This site on a poly(A) polymerase from Lachnospiraceae, possibly a single domain of it, posed a mixed chemical problem. Acidic and polar side chains lay among hydrophobic ones, so an antibody Fv had to cover greasy surface without leaving polar groups unpaired. All structures here were modeled, and every effect on binding is a prediction drawn from them.

Target: MKVREIENPIKFFSIVDRCQGDVELVSGVGDCINLKSKVTQMYTLVNVFRCGYVRELELSVPNPSDRELIDRSL

Starting Fv: VH: EVQLVESGGGLVKPGGSLKLSCAASGFTFYLAKMSWVRQTPEKRLEWVAMIYGLDGTTYYPDSVKGRFTISRDNAKNTLYLQMSSLRSEDTAMYYCARNVANKGLGYWGQGTLVTVSA VL: DIQMTQSPASQSASLGESVTITCLASQTIYKYLAWYQQKPGKSPQLLIYAADNLEDGVPSRFSGSGSGTKFSFKISSLQAEDFVSYYCQQFYSTPYTFGGGTKLEIK

Folding the sequences together gives this model.
């Protein structure tokens, strides 16, 4: 799923933390990056959210209830 | 070009231990989600371990949980599978594989044979 | 755990014919299904991902379909190199599980 116009990375990670299943950040070359991990969230904050705003992220979220949670919260 | 080369297979007695290695090249290893998959003599495929990049979170099926440990050395671009308390049913060709988002196991090594026999 | 039931276990066919292989999941996996080909003495190779998408470089005679619990894999106009083994795999949730495989033999 694609998530757009992310202005608040702290809010974004709190929504990810509330998901019950896997939430993976997908890279352009198909890497599966575990966003449920604090180490990975810190990496993403530093390397992806440099200016605090992200135009688009691609996520892999197999659980449909988690996809709905992300969609309605962002 | 993605390359995965397994090594460390061999003959071992029941109850023994063995450590497999997989040398990886052609991609950013420390970001990659990696798996071990085995193929039995009956040609059944069984996923036996997975590890995330960055944070190193691991997953195992119940059949090997507590006996097998997947690990990685990102500085050496190497994936490992430590196997202990080996049983005859662990006899298989062991493949190293790279998980690709939304595709499953996009890249596989050539395999290394593990034989567990008295 | 999600069980994958693949049928048939073996199938005979002639050059130029079409065959269909099926996989049934014990619960919904949506479209999180891959199909692999394995030639004798070689590792498996990804053919189809997300139930119905051809991997780059895979001939168009291969196709996949389905969602939820029922999935089909079809080879149209069989070529000599197609008489090998095929496996489905779910990658929806761990443990990621495979079907039992289908060996395709020339008649």

Numbering runs sequentially along each chain. At the start, heavy-chain K33 and R98 formed salt bridges with target E24 and D31, respectively. Heavy-chain Y52 and D55 supplied hydrogen bonds, while light-chain tyrosines rested against target P62 and P64.

## Mutant 1

The swaps were heavy-chain Y30→F, L31→M and A101→N. Y30 had grazed target Y43, L31 had packed against D31 and Y43, and A101 against V26 and G30. Together they made predicted binding stronger, and all were carried forward.

F30 still grazed Y43, while M31 traded Y43 for I33. N101 kept a backbone hydrogen bond to G30 and also reached C32. Heavy-chain Y52 and L54 gained I33, though some contacts elsewhere disappeared. Better coverage of that hydrophobic residue may have helped, but no swap was isolated.

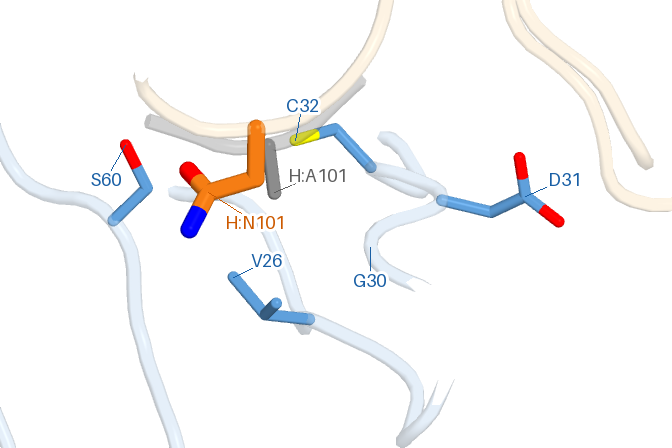
Heavy-chain A101→N near target V26, G30 and C32, with the old side chain gray, the new one orange and target residues blue. Here and below, any dashes link polar atoms that lie close in one sampled model; the description keeps to bonds found in a majority of the models.

## Mutant 2

Heavy-chain Y52→H and V100→S came with light-chain Y30→R. Y52 had hydrogen-bonded to target E24 and packed against C32, I33 and N34; V100 had touched G30, and Y30 had skimmed P64. In the model, the mutant badly underperformed the running best.

No reliable pose emerged. Each swap made its position more polar, possibly costing packing.

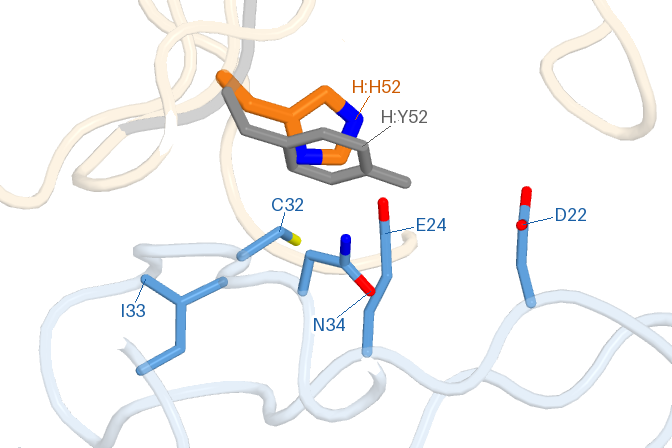
Heavy-chain Y52→H near target E24, C32, I33 and N34.

## Mutant 3

Heavy-chain Y52→H returned alongside M31→L, which removed the methionine lying against target D31 and I33. The predicted outcome was a steep decline.

L31 touched I33 and Y43. H52 still hydrogen-bonded to E24 but no longer packed against it or C32, suggesting that the hydrogen bond alone could not replace tyrosine's larger ring. The reversion at position 31 may also have mattered.

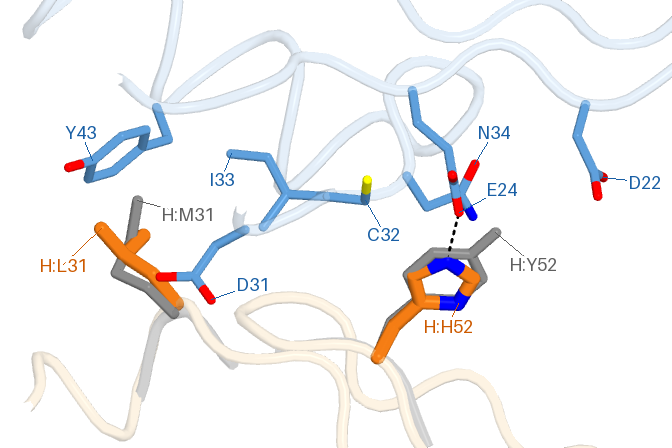
Heavy-chain Y52→H and M31→L near target E24, I33 and Y43.

## Mutant 4

Heavy-chain V100, which rested on target G30, received the swap V100→I. Light-chain T94→L altered a residue without steady target contact. Introducing the pair raised predicted binding, and both joined the running best.

I100 still touched only G30, and L94 made no lasting contact. Heavy-chain M31 lost D31, and Y52 lost C32. These contacts did not explain the gain.

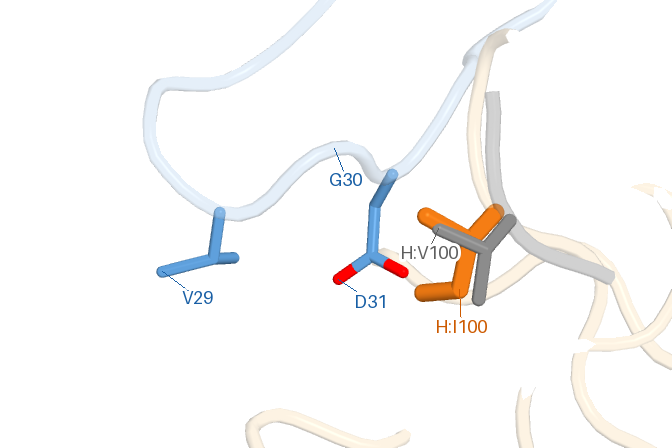
Heavy-chain V100→I near target V29, G30 and D31.

## Mutant 5

The swaps were heavy-chain Y52→K, N99→H and N101→A. Y52 had engaged target E24, I33 and N34, N99 had brushed G30 and D31, and N101 had covered V26, G30 and C32. The mutant showed far poorer predicted binding.

Its placement was uncertain. Lysine could in principle pair with E24 but lacks a flat packing face. Since the start had carried A101, the other swaps were likelier causes.

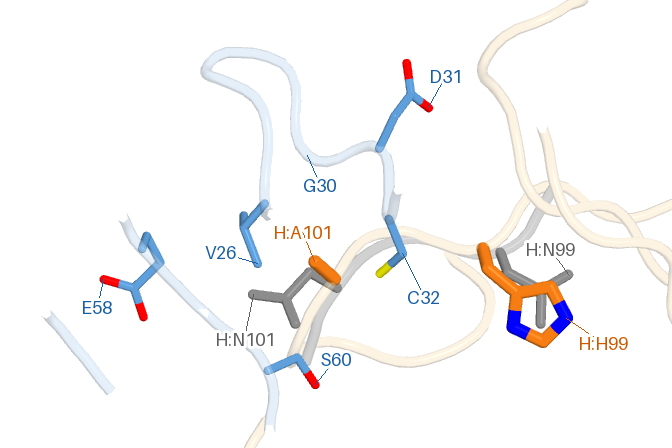
Heavy-chain N101→A and N99→H near target V26, G30 and D31.

## Mutant 6

Heavy-chain N101→T changed the residue whose backbone bonded to target G30, and light-chain Y92→F changed the ring against P62. With these swaps, affinity was expected to fall sharply.

The model found no convincing arrangement. Threonine branches next to the backbone and may have strained the loop, although the lost tyrosine hydroxyl could not be excluded.

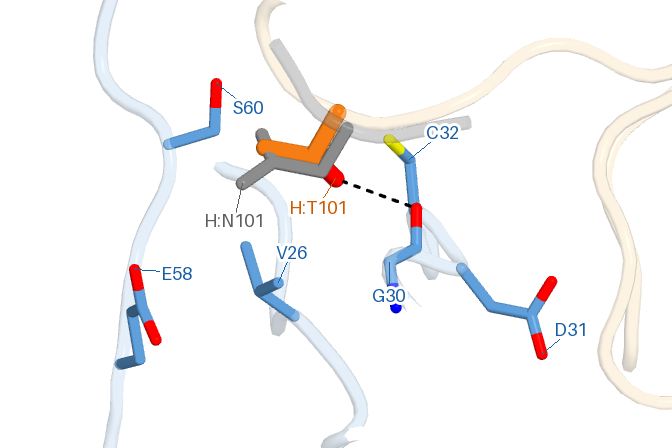
Heavy-chain N101→T near target V26, G30 and C32.

## Mutant 7

Heavy-chain Y52→L, L54→T and Y59→M were combined. Y52 had bonded to target E24, L54 had packed against I33 and Y43, and Y59 had lacked steady contact. The swaps made predicted binding much weaker.

No dependable complex resulted. Leucine cannot hydrogen-bond through its side chain, and threonine offers less hydrophobic surface than leucine, so either loss was a plausible cause.

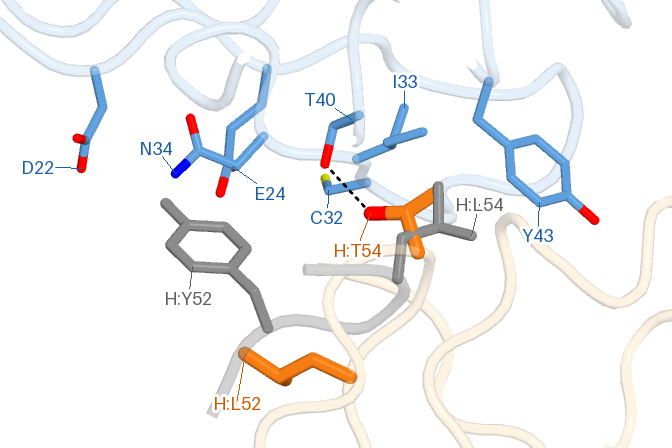
Heavy-chain Y52→L and L54→T near target E24, I33 and Y43.

## Mutant 8

Next came heavy-chain K33→N, D55→L and Y59→K. K33 had paired with target E24, D55 had hydrogen-bonded to N34 and S37, and Y59 had made no consistent contact. This binder was computed to fall far short of the running best.

Its pose was unresolved, perhaps because a salt bridge and the aspartate's hydrogen bonds were removed together.

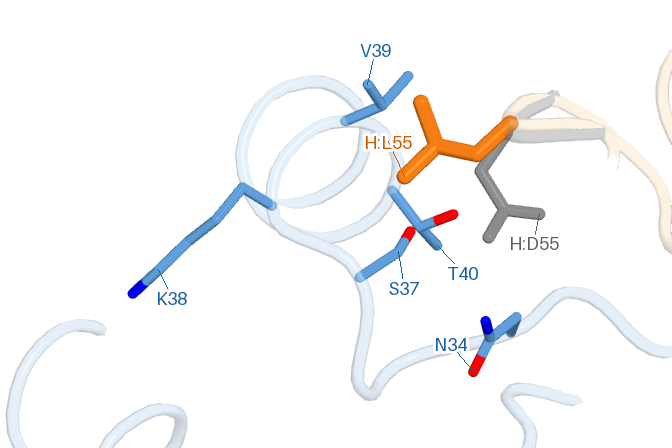
Heavy-chain D55→L, overlaid on the earlier pose, near target N34, S37 and V39.

## Mutant 9

Heavy-chain D55→Y and R98→K replaced the partner of target N34 and S37 and the partner of D31, respectively. The result for modeled binding was a large decline.

No trustworthy pose was found. Tyrosine may have been too bulky for aspartate's place, while lysine kept arginine's charge but not its reach or forked tip.

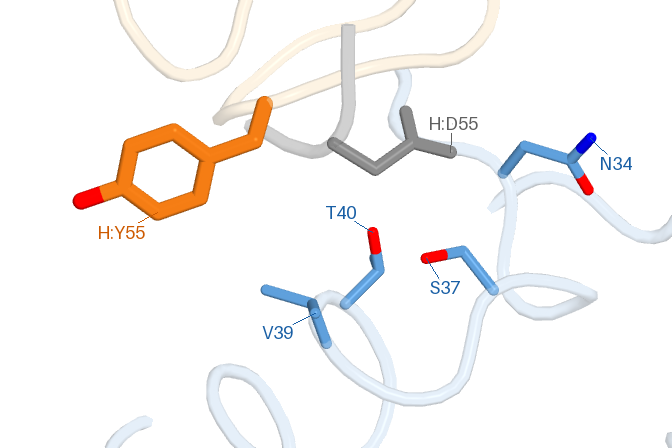
Heavy-chain D55→Y near target N34, S37 and V39.

## Mutant 10

Heavy-chain N101→A trimmed the side chain on target V26, G30 and C32, while G106→A altered a position with no steady contact. Introducing both left predicted binding about the same, and neither was retained.

A101 lost C32, which heavy-chain Y52 picked up, but kept V26 and the backbone bond to G30. That bond probably mattered more than asparagine's amide.

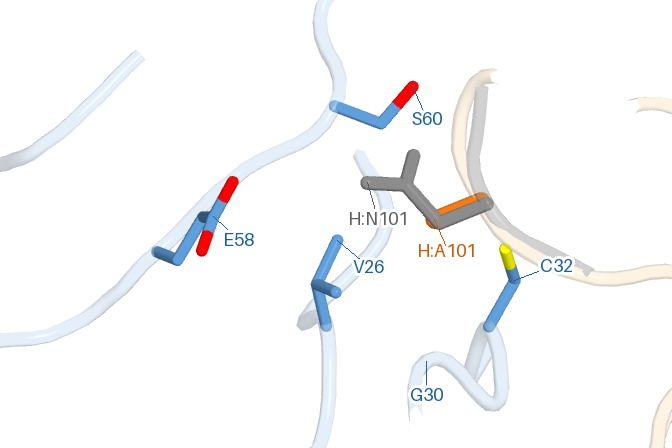
Heavy-chain N101→A near target V26, G30 and C32.

## Mutant 11

Heavy-chain L54→Q and D55→Y changed neighbors that had touched target I33 and Y43, and N34 and S37, respectively. The mutant showed much poorer computed binding.

It had no settled pose. Putting an amide on the hydrophobic patch and an aromatic ring at the polar one may have mismatched both.

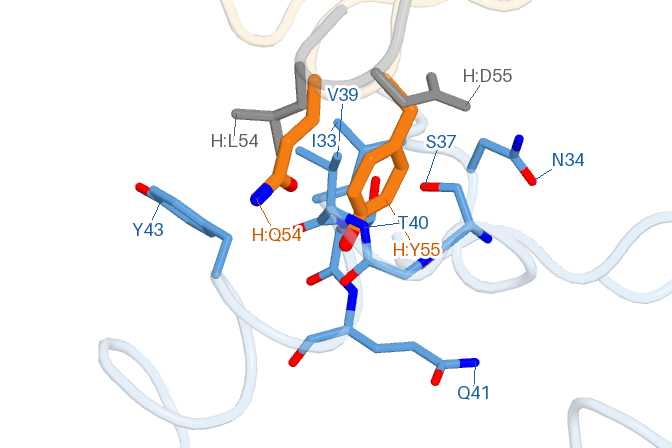
Heavy-chain D55→Y and L54→Q, overlaid on the earlier pose, near target I33, N34, S37 and Y43.

## Mutant 12

Heavy-chain D55→I replaced the carboxylate facing target N34 and S37, and light-chain Y32→F changed a ring that only grazed P62. Affinity was predicted to drop steeply.

The binder could not be placed reliably. Given Y32's marginal contact, losing the aspartate's hydrogen bonds seemed the likelier reason.

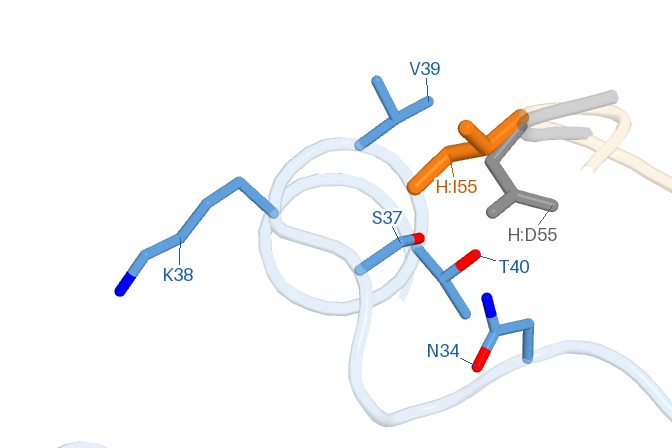
Heavy-chain D55→I, overlaid on the earlier pose, near target N34, S37 and V39.

## Mutant 13

Heavy-chain D55→Y was paired with N101→S, altering the residues on target N34 and S37 and on V26, G30 and C32. The pair made modeled binding far weaker.

No credible pose appeared. D55→Y had now accompanied large declines with different partners, so little could be inferred about serine.

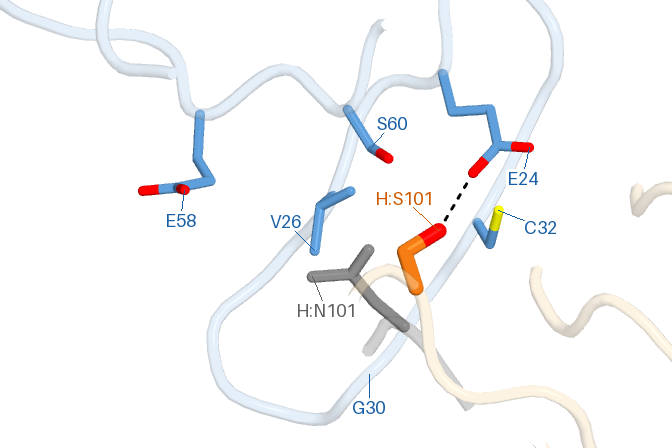
Heavy-chain N101→S near target V26, G30 and C32.

## Mutant 14

Heavy-chain D55→N and N99→P came with light-chain Y92→G. D55 had bonded to target N34 and S37, N99 had skimmed G30 and D31, and Y92 had rested on P62. The binder was predicted to trail the running best by a wide margin.

Its position was indeterminate. Asparagine keeps aspartate's shape without its charge, but proline restricts the backbone and glycine removes the ring entirely, so this did not establish a need for the charge.

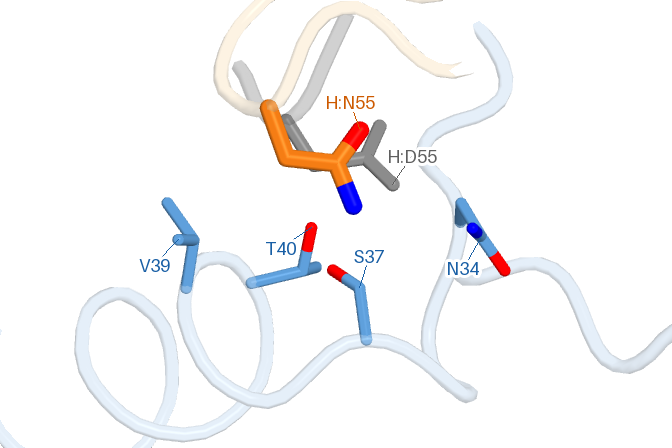
Heavy-chain D55→N, overlaid on the earlier pose, near target N34 and S37.

## Mutant 15

Heavy-chain L54→I reshaped the side chain against target I33 and Y43, and G106→A again altered a residue lacking steady contact. The predicted outcome was an improvement, and both swaps entered the running best.

I54 kept I33 and Y43 and added V39 and T40, while heavy-chain F30 now packed against Y43. A106 gained no stable contact. Isoleucine's branching probably fitted this helical patch better, though the swap was never tested alone.

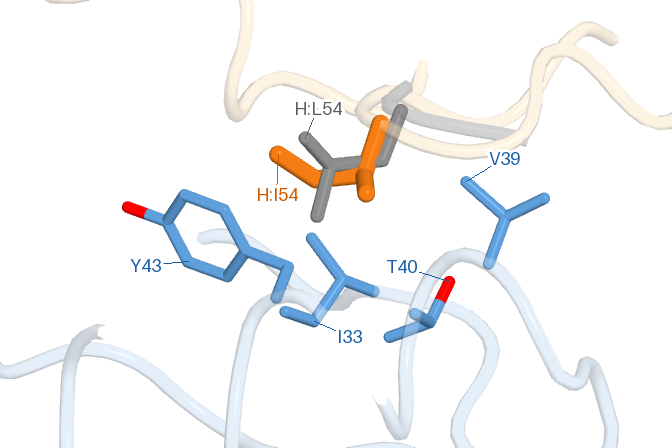
Heavy-chain L54→I near target I33, V39, T40 and Y43.

## Mutant 16

Heavy-chain F30→I replaced the ring on target Y43, and K33→D reversed the charge paired with E24. With both, affinity was expected to decrease greatly.

The model gave no secure pose. Aspartate would probably repel E24, and lost aromatic packing may have added to the cost.

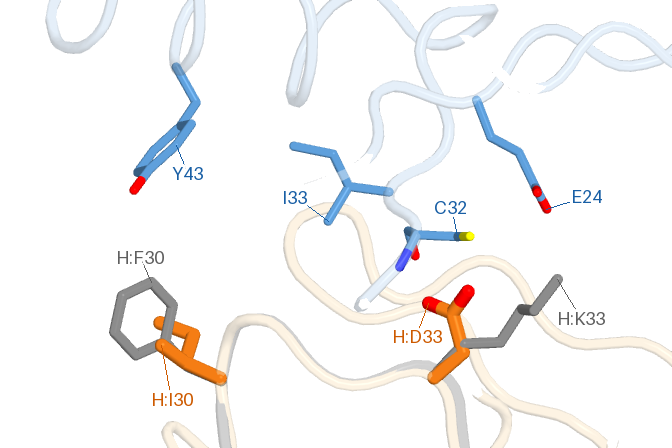
Heavy-chain K33→D and F30→I, overlaid on the earlier pose, near target E24 and Y43.

## What the site favored

The best design was mutant 15, carrying heavy-chain Y30→F, L31→M, L54→I, V100→I, A101→N and G106→A, plus light-chain T94→L. Its interface was modeled confidently, and its predicted binding far exceeded that of the start.

Final Fv: VH: EVQLVESGGGLVKPGGSLKLSCAASGFTFFMAKMSWVRQTPEKRLEWVAMIYGIDGTTYYPDSVKGRFTISRDNAKNTLYLQMSSLRSEDTAMYYCARNINNKGLAYWGQGTLVTVSA VL: DIQMTQSPASQSASLGESVTITCLASQTIYKYLAWYQQKPGKSPQLLIYAADNLEDGVPSRFSGSGSGTKFSFKISSLQAEDFVSYYCQQFYSLPYTFGGGTKLEIK

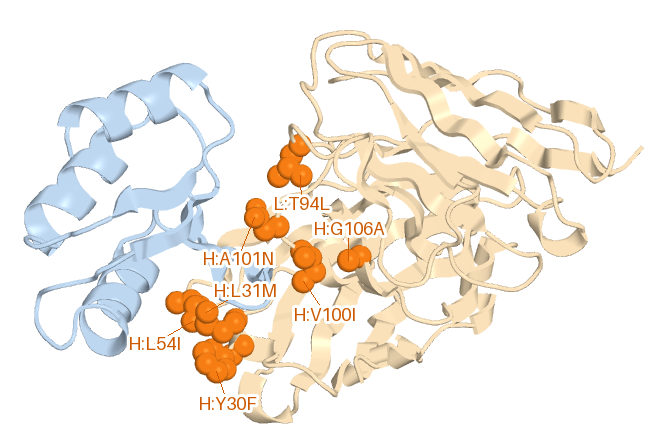
The whole final complex, with the target pale blue, the binder pale orange and side chains that differ from the start as orange spheres.

The predictions favored keeping the heavy-chain polar core: K33 and Y52 for target E24, D55 for N34 and S37, and R98 for D31. Every mutant altering one of these fared far worse, though always with other swaps present.

Around that core, they favored hydrophobic side chains: heavy-chain F30, M31 and I54 over the patch formed by target I33, V39, T40 and Y43, heavy-chain I100 on G30, and light-chain Y92 on P62. Heavy-chain position 101 accommodated asparagine or alanine, each preserving the backbone bond to G30. The models argued against an acid facing E24, loss of the tyrosine at heavy-chain 52, polar residues at 54, and bulky or greasy residues at 55.